# Tuning a nanobody against a COQ10 START domain protein

The target is a coenzyme Q-binding protein COQ10 START domain-containing protein from Oceanospirillales, and the sequence used here may be just one domain of it. The binding site combines a largely hydrophobic helical stretch with neighboring strands and loops. The binder is a nanobody of 126 residues.

Target sequence: MSKVSRSALIMHSVEQMYELVADVESYSEFLPWCQSARILSSEGNVIEASLSLAKGGLGYEFATRNRMNRNESIEMQLLKGPFSHLQGAWTFKALGDEGCKVSLDLEFELSNPILQATVGSVFGQAMNKMVEAFCQRADQLYGTGNR

Starting nanobody: QVQLVESGGGLVQPGGSLRLSCAASGFSFTSDRLYALGWFRQAPGQGLEAVAAILADDGKTYYADSVKGRFTISRDNSKNTLYLQMNSLRAEDTAVYYCAALLDDDDPFAFFFDYWGQGTLVTVSS

Predicted starting complex, target first:
């Protein structure tokens, strides 16, 4: 069982950062190798979403069930992917009137020992790069800081 | 531009041996960017299976249970080439074999083997 915890402090509001992470269907616009993203179902505050990830003609479907706590958290459980176990949460905390602490916390285990030994060893760095990609997207969409 | 090109596939009888090669270009096996190299296979009607991997930093090797003791992954950094020695071949080893590389890219989804060859067919049949 591996754990990853990454945070960023950003001069965008909690609302802006929550909405960006919650808008799964726009992920293919800024996340490399994300060919498509779609909502599989939506009932109450539970959304199931799928990402189609591909490179070089090989691809994976990665799907989660997400409990959406507006402007507070997005709690995730695995539906489909190369994991025997994955769950975690995005969390959003206000920093004064203008900022947000965005955190990603995951627990996971890859189902294949070769993948656990290779991909599993670099997964934390990949998650940090993913948090950075969301921060860069926020600057692109909302401008640098709260303007 | 990263490329991986497999060769050495073919038809072989059960119990026979085959050596696959994967020539790499666009990066060096000694680059600090390389995390791992691996062999994967896809049998007809089956999903993709990881067969073997070698870590770049310490050279430690990993194998699927189905091939342990029969297959050996190795590399020659001077030739920028990855190998898979396959001994005691069985009918269930029939598949297209792919070479793959895990590199450190600026891509936030670099938690998959990022670069793949086109594959080489291995057929084990009497």
């Amino acid at each position: 069982m591996s754990k990853v915890s990454r945070s960023a402090l950003i001069m965008h509001s909690v609302e802006q950062m929550y909405e960006l992470v919650a808008d799964v269907e726009s992920y293919s616009e800024f996340l490399p190798w994300c060919q498509s993203a779609r909502i599989l179902s939506s009932e109450g505050n539970v959304i199931e979403a799928s990402l189609s990830l591909a490179k070089g003609g090989l691809g994976y479907e990665f799907a989660t069930r997400n409990r959406m706590n507006r402007n507070e958290s997005i709690e995730m459980q695995l539906l489909k992917g190369p994991f025997s176990h994955l769950q975690g949460a995005w969390t959003f905390k206000a920093l004064g009137d203008e900022g947000c602490k965005v955190s990603l916390d995951l627990e996971f285990e890859l189902s294949n020992p070769i993948l656990q030994a290779t991909v599993g060893s670099v997964f934390g760095q990949a998650m940090n790069k993913m948090v950075e990609a969301f921060c860069q997207r926020a600057d692109q969409l909302y401008g640098t800081g709260n303007r | 531009q990263v490329q991986l090109v497999e060769s050495g596939g073919g038809l072989v009888q059960p119990g026979g041996s085959l050596r696959l090669s994967c020539a790499a270009s666009g990066f060096s096996f000694t680059s600090d960017r390389l995390y791992a190299l691996g062999w994967f296979r896809q049998a007809p009607g089956q999903g993709l299976e990881a067969v073997a991997a070698i870590l770049a930093d310490d050279g430690k090797t990993y194998y699927a249970d189905s091939v342990k003791g029969r297959f050996t992954i190795s590399r020659d950094n001077s030739k920028n080439t990855l190998y898979l020695q396959m001994n005691s071949l069985r009918a269930e080893d029939t598949a297209v074999y792919y070479c793959a590389a895990l590199l450190d890219d600026d891509d936030p989804f670099a938690f998959f083997f990022d670069y793949w060859g086109q594959g080489t067919l291995v057929t084990v049949s009497s």

Residues are numbered sequentially along each chain, not by an antibody scheme. At the start, the nanobody's CDR1 and CDR2 loops meet the target's helical Ala117, Thr118, Val122 and Gln125, while its framework covers target Leu58, Ile114 and Leu115. CDR3 spreads from the helical stretch across to target Trp33, Leu53, Lys55 and Tyr60. All structures and outcomes below are computed predictions, with no experimental test behind them.

## Step 1: p.Asp106Glu

Here's my read on p.Asp106Glu: probably no real difference in predicted affinity. Asp106 in CDR3 only grazes target Lys129, and the longer glutamate finds no lasting partner. The charge is preserved at a position that seems to contribute little. The starting design remains the running best.

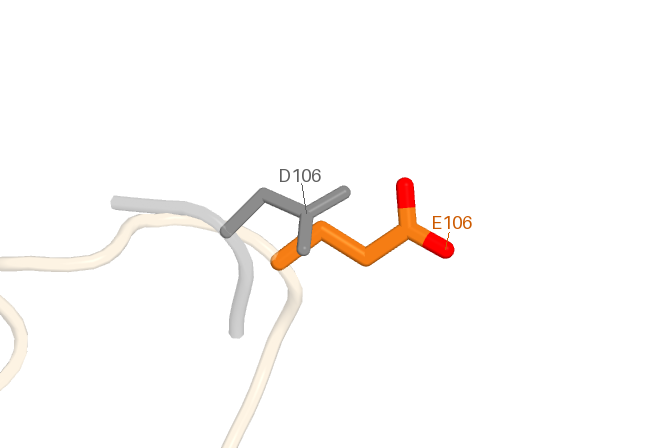
The p.Asp106Glu site with the old binder laid onto the new pose, old side chain gray and new one orange; target residues, blue in close-ups, are too distant to appear. These views use one predicted model apiece and draw its polar contacts as dashes; the text follows the consensus of the predictions, so the two can differ.

## Step 2: p.Phe111Lys

With p.Phe111Lys, the binder's predicted hold on the target loosens. Phe111 in CDR3 rests against target Val119, Phe123 and Ala126, whereas the lysine variant cannot be placed reliably. Burying a charge among these nonpolar side chains is likely costly, and phenylalanine stays.

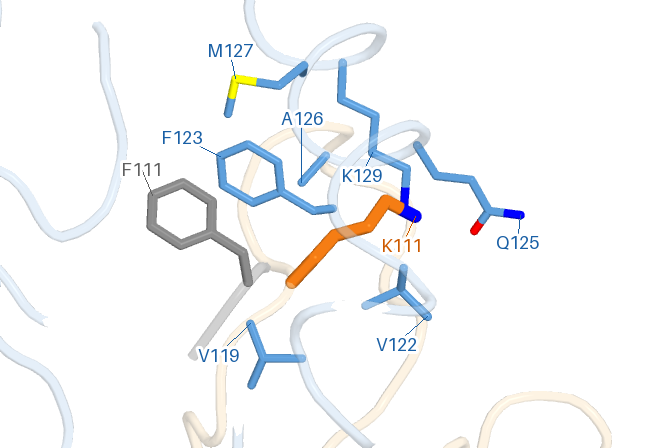
The p.Phe111Lys variant laid onto the earlier pose, with target Val119, Phe123, Ala126 and Met127.

## Step 3: p.Asp107Phe

As far as binding the target goes, p.Asp107Phe is predicted to be neutral. Asp107 in CDR3 skims target Pro32, Trp33 and Lys129, and the new ring settles against the first two. Binder Asp114 gains a backbone hydrogen bond to target Lys55, but binder Phe111 leaves target Ala126. These changes may cancel, and the replacement is not kept.

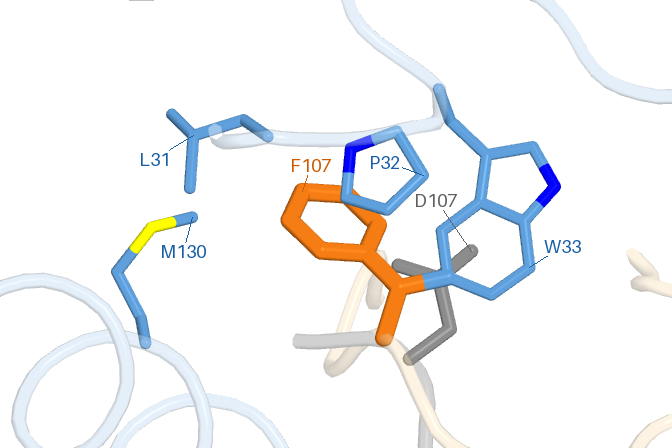
The p.Asp107Phe replacement beside target Leu31, Pro32, Trp33 and Met130.

## Step 4: p.Tyr62Phe

When p.Tyr62Phe is modeled, the complex is essentially unaffected. Either ring at this CDR2 position lies against target Ala117, which suggests that the hydroxyl adds little. The running best keeps its tyrosine.

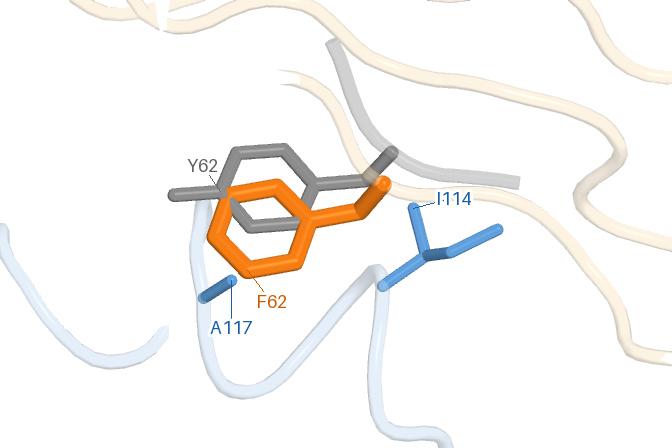
The p.Tyr62Phe replacement with target Ile114 and Ala117.

## Step 5: p.Leu55Tyr

Once p.Leu55Tyr is introduced, the nanobody is predicted to become a much weaker binder. Its Leu55, in CDR2, sits against target Thr118, and the variant has no trustworthy bound arrangement. A large, rigid ring may simply not fit so close to the helix. Leucine stays.

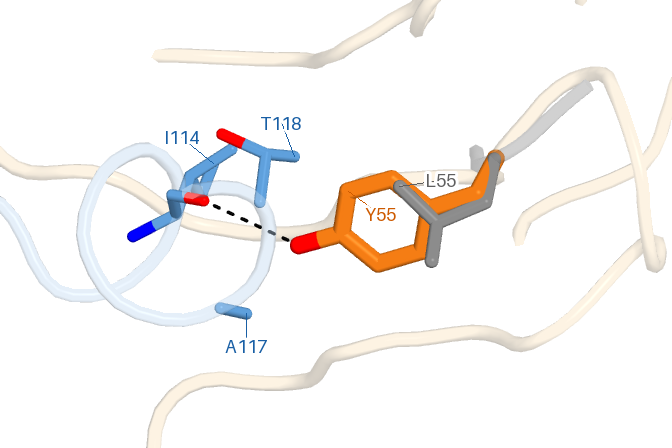
The p.Leu55Tyr replacement near target Ile114, Ala117 and Thr118.

## Step 6: p.Leu102Gly

Given p.Leu102Gly, predicted binding drops. Leu102 in CDR3 covers target Thr118 and Val119; with glycine, the binder's placement becomes uncertain. Removing the side chain presumably sacrifices that packing and may also make the loop floppier. The starting design is still the running best.

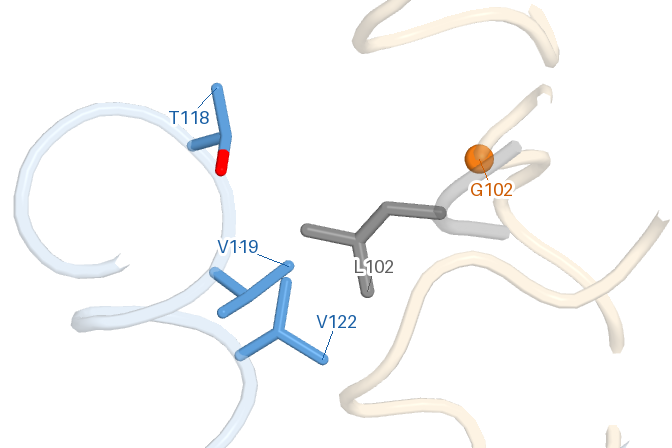
The p.Leu102Gly replacement with target Thr118, Val119 and Val122.

## Step 7: p.Pro108Ile

My read on p.Pro108Ile: probably a gain in predicted affinity. Pro108 in CDR3 touches target Pro32 and Lys129, while isoleucine lies against Val122 and Gln125 on the target helix. Binder Phe111 trades target Ala126 for Leu53, and binder Asp104 loses its salt bridge to target Lys129.

Proline restricts the backbone, so the benefit may come more from letting the loop resettle than from isoleucine itself. This variant becomes the running best.

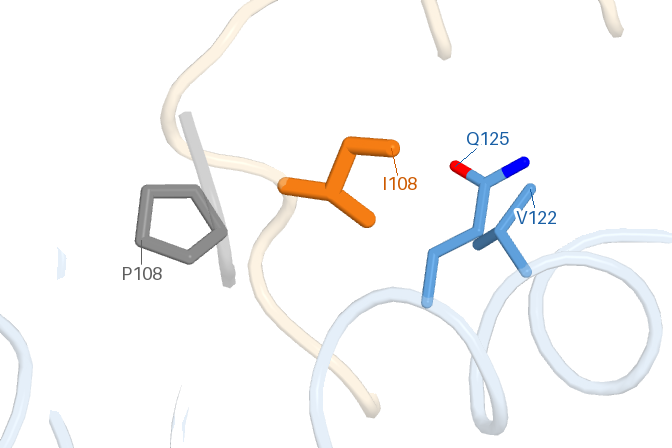
The p.Pro108Ile replacement with target Val122 and Gln125, the old binder laid onto the new pose.

## Step 8: p.Phe111Met

With p.Phe111Met, the modeled hold on the target is about unchanged. In the running best, binder Phe111 contacts target Leu53, Tyr60, Phe83 and Phe123, and methionine retains Leu53 and Tyr60. Binder Asp105 adds a backbone hydrogen bond to target Lys129, while binder Asp107 meets target Trp33 and forms a salt bridge with target Lys55.

Unlike lysine, methionine preserves the position's nonpolar character, which probably explains the tolerance. Phenylalanine is carried forward.

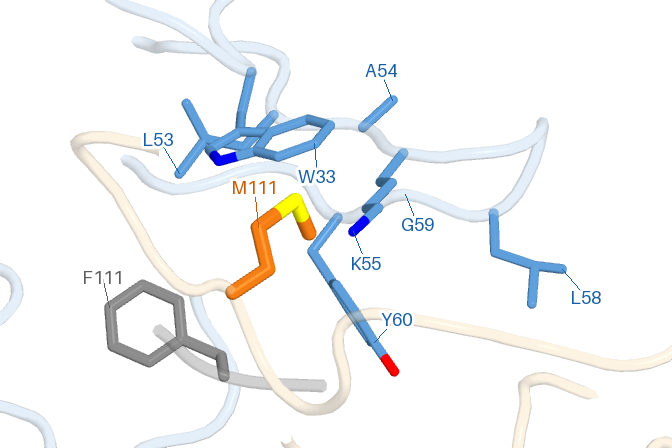
The p.Phe111Met replacement among target Trp33, Leu53, Lys55 and Tyr60.

## Step 9: p.Phe109Pro

For binding the target, p.Phe109Pro is expected to be neutral. Phe109 in CDR3 lies against target Trp33, Leu53, Ala54 and Lys55; proline keeps Trp33 and otherwise meets target Ala126 and Lys129. That lysine gains a salt bridge with binder Asp104 and a backbone hydrogen bond with binder Asp105. Binder Ile108 reaches target Trp33, while binder Phe111 loses target Leu53.

The loop seems able to exchange one set of contacts for another of similar worth. The replacement is not kept.

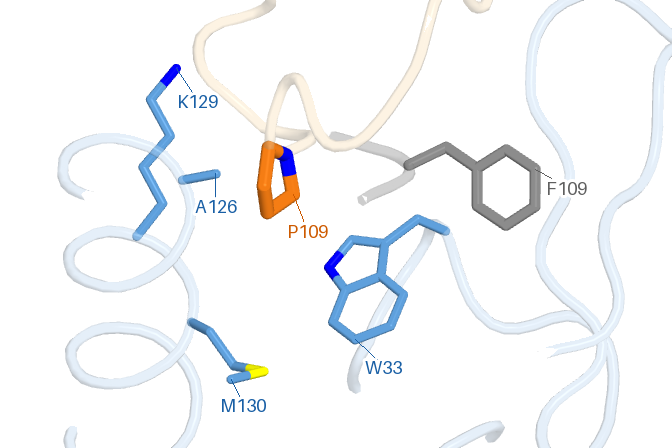
The p.Phe109Pro replacement with target Trp33, Ala126, Lys129 and Met130, the old binder laid onto the new pose.

## Step 10: p.Asp114Leu

When p.Asp114Leu is modeled, the complex is greatly stabilized. Asp114 in CDR3 forms a salt bridge with target Lys55, whereas leucine nestles against target Tyr60. Binder Phe112 gains target Phe83 and Val119, and binder Phe111 swaps target Phe123 for Ala126.

A salt bridge often yields little net benefit, because both charges must shed water to form it. A well-fitting nonpolar contact is plausibly worth more here, especially if it helps seat the nearby rings. The running best is now p.Pro108Ile/p.Asp114Leu.

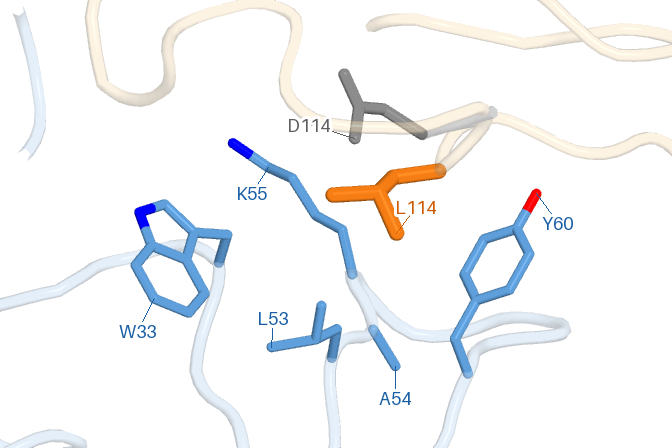
The p.Asp114Leu replacement with target Trp33, Leu53, Lys55 and Tyr60, the old binder laid onto the new pose.

## Step 11: p.Leu114Ile

Once p.Leu114Ile is introduced, the nanobody becomes a weaker binder in the prediction. The contact with target Tyr60 disappears, and isoleucine only brushes target Trp33 and Lys55. Binder Phe109 and Phe111 pick up target Met130 and Phe123, respectively, without making up the difference.

Isoleucine is similarly hydrophobic but branches closer to the backbone, so shape appears to matter. Leucine stays.

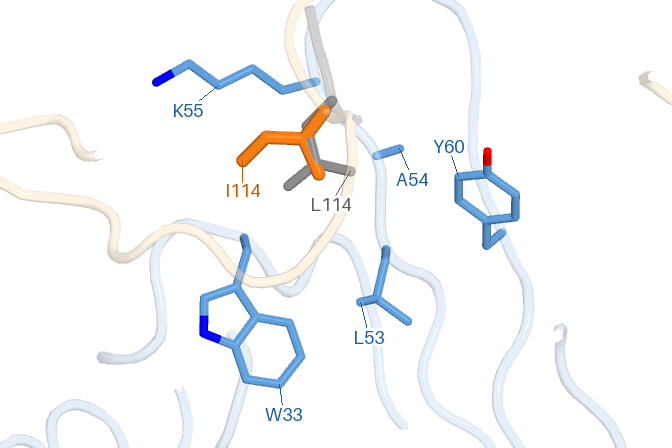
The p.Leu114Ile replacement near target Trp33, Lys55 and Tyr60.

## Step 12: p.Tyr62Asn

Given p.Tyr62Asn, computed binding stays level. The binder's tyrosine leans on target Ala117, while the smaller asparagine hardly reaches target Ile114 and Ala117. Along with step 4, this suggests that neither hydroxyl nor ring is essential. The running best is unchanged.

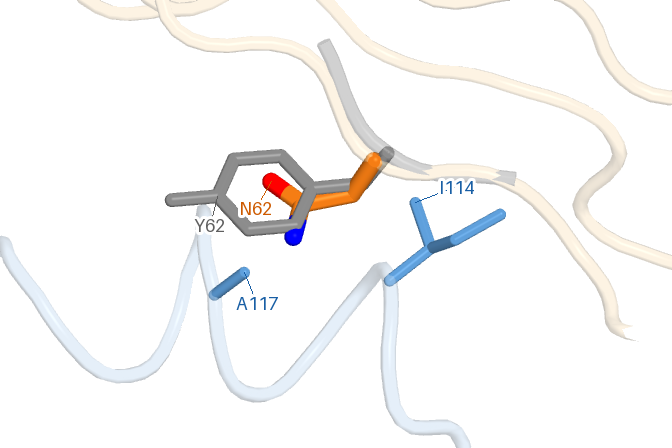
The p.Tyr62Asn replacement with target Ile114 and Ala117.

## Step 13: p.Phe111Tyr

Here's my read on p.Phe111Tyr: probably a loss in predicted affinity. Binder Phe111 now sits among target Trp33, Leu53, Ala126 and Met127. Tyrosine keeps the latter two and adds target Met130, but gives up Trp33 and Leu53. Its hydroxyl is probably unwelcome in these oily surroundings, consistent with lysine faring poorly and methionine being tolerated. Phenylalanine remains.

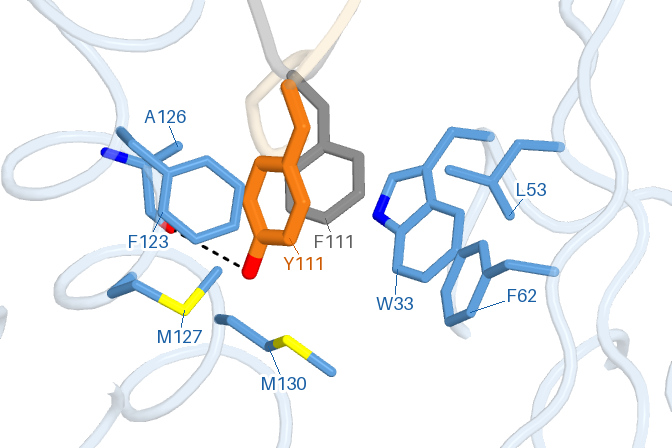
The p.Phe111Tyr replacement among target Trp33, Leu53, Ala126, Met127 and Met130.

## Step 14: p.Leu114Asn

As far as predicted binding goes, p.Leu114Asn is detrimental. Asparagine exchanges the packing against target Tyr60 for a backbone hydrogen bond to target Lys55, and the nanobody shifts. Binder Tyr35, Asp107 and Ile108 gain target Gln125, Lys55 and Ala126, respectively, while binder Tyr98, Phe109 and Phe111 lose target Leu58, Lys129 and Ala126.

Aspartate, isoleucine and asparagine all miss target Tyr60, which points to that contact as leucine's likely advantage. Leucine is retained.

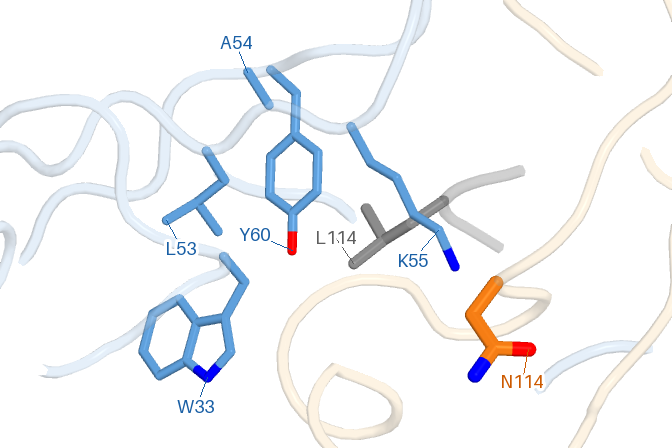
The p.Leu114Asn replacement beside target Leu53, Lys55 and Tyr60.

## Step 15: p.Ile108Asn

When p.Ile108Asn is modeled, the complex is about as stable as before. In the running best, binder Ile108 rests on target Pro32, Trp33 and Lys55, and asparagine makes only glancing contact with the latter two. Losing this packing costs little, supporting the idea that step 7 was mainly about removing proline. Isoleucine is carried forward.

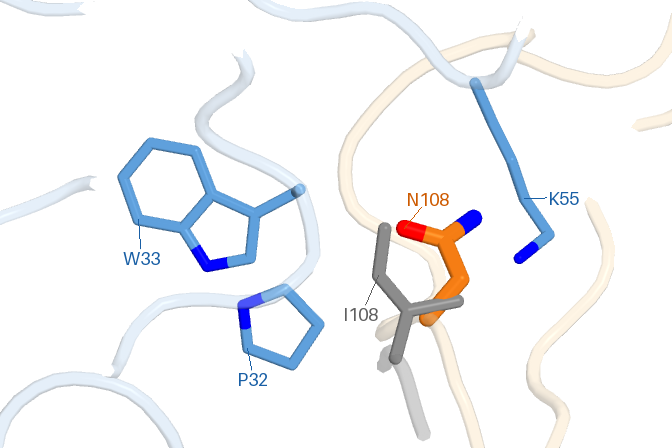
The p.Ile108Asn replacement with target Pro32, Trp33 and Lys55.

## Step 16: p.Phe109Gln

Once p.Phe109Gln is introduced, the nanobody is predicted to bind neither more tightly nor more weakly. Its Phe109 contacts target Ala126 and Lys129; glutamine keeps Lys129, and binder Phe111 gains target Phe123. As in step 9, the ring looks dispensable. The running best does not change.

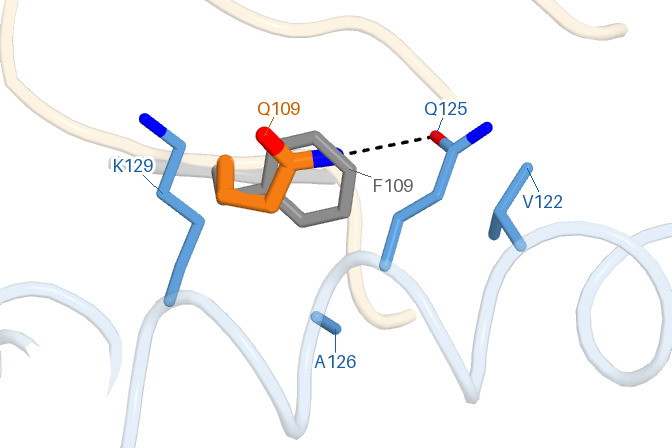
The p.Phe109Gln replacement near target Val122, Gln125, Ala126 and Lys129.

## Step 17: p.Phe113Met

Given p.Phe113Met, predicted binding drops sharply. Phe113 in CDR3 presses against target Leu115, Thr118 and Val119 and makes a backbone hydrogen bond to target Tyr60, linking helix and strand. No dependable pose emerges for methionine. A flexible chain presumably cannot stand in for the broad, rigid ring here, and phenylalanine stays.

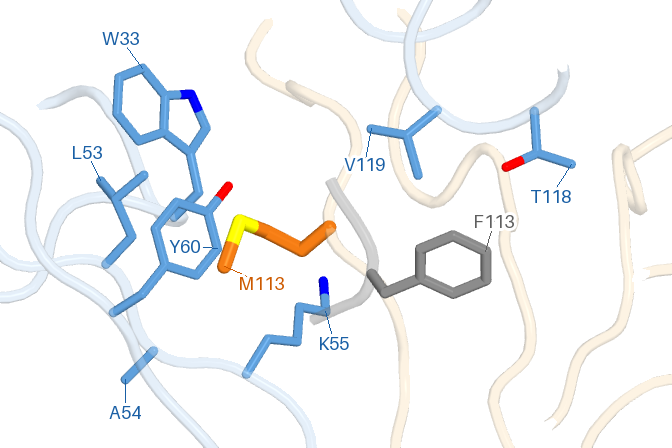
The p.Phe113Met replacement with target Leu53, Tyr60, Thr118 and Val119.

## The resulting design

The best design overall is p.Pro108Ile/p.Asp114Leu. It is predicted to bind far better than the starting nanobody, although confidence in its modeled interface is only moderate.

Final nanobody: QVQLVESGGGLVQPGGSLRLSCAASGFSFTSDRLYALGWFRQAPGQGLEAVAAILADDGKTYYADSVKGRFTISRDNSKNTLYLQMNSLRAEDTAVYYCAALLDDDDIFAFFFLYWGQGTLVTVSS

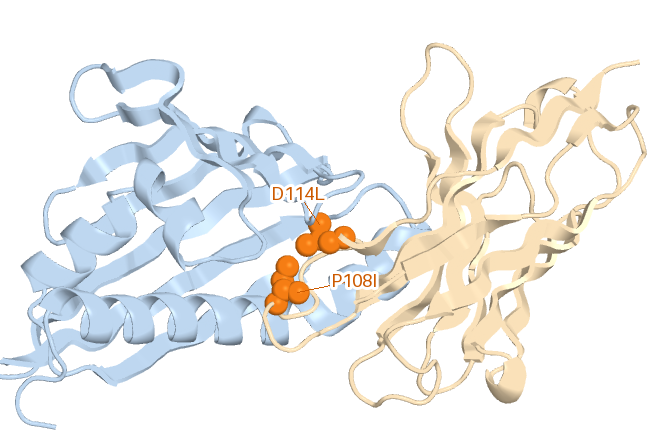
The whole complex, target pale blue and binder pale orange, with the p.Pro108Ile/p.Asp114Leu side chains as orange spheres.

## What this target wants

The predictions favor a CDR3 that lays well-fitted nonpolar side chains across the target's helical stretch and its strand residues Leu53 and Tyr60. On the binder, that means phenylalanine at 113, leucine at 114, and phenylalanine or methionine at 111. Binder Phe112 also packs broadly, though it is never varied. Binder Leu55 and Leu102, both against target Thr118, appear worth preserving.

Binder position 108 seems to prefer freedom from proline, with isoleucine and asparagine faring alike. Positions 62, 106, 107 and 109 accept the replacements tried without a predicted gain, even when new contacts appear.

The models disfavor lysine or tyrosine at binder position 111, a bulky tyrosine at 55, glycine at 102 and methionine at 113. At 114, they disfavor the polar aspartate and asparagine, and even isoleucine: this site appears to need a matching shape as well as hydrophobicity.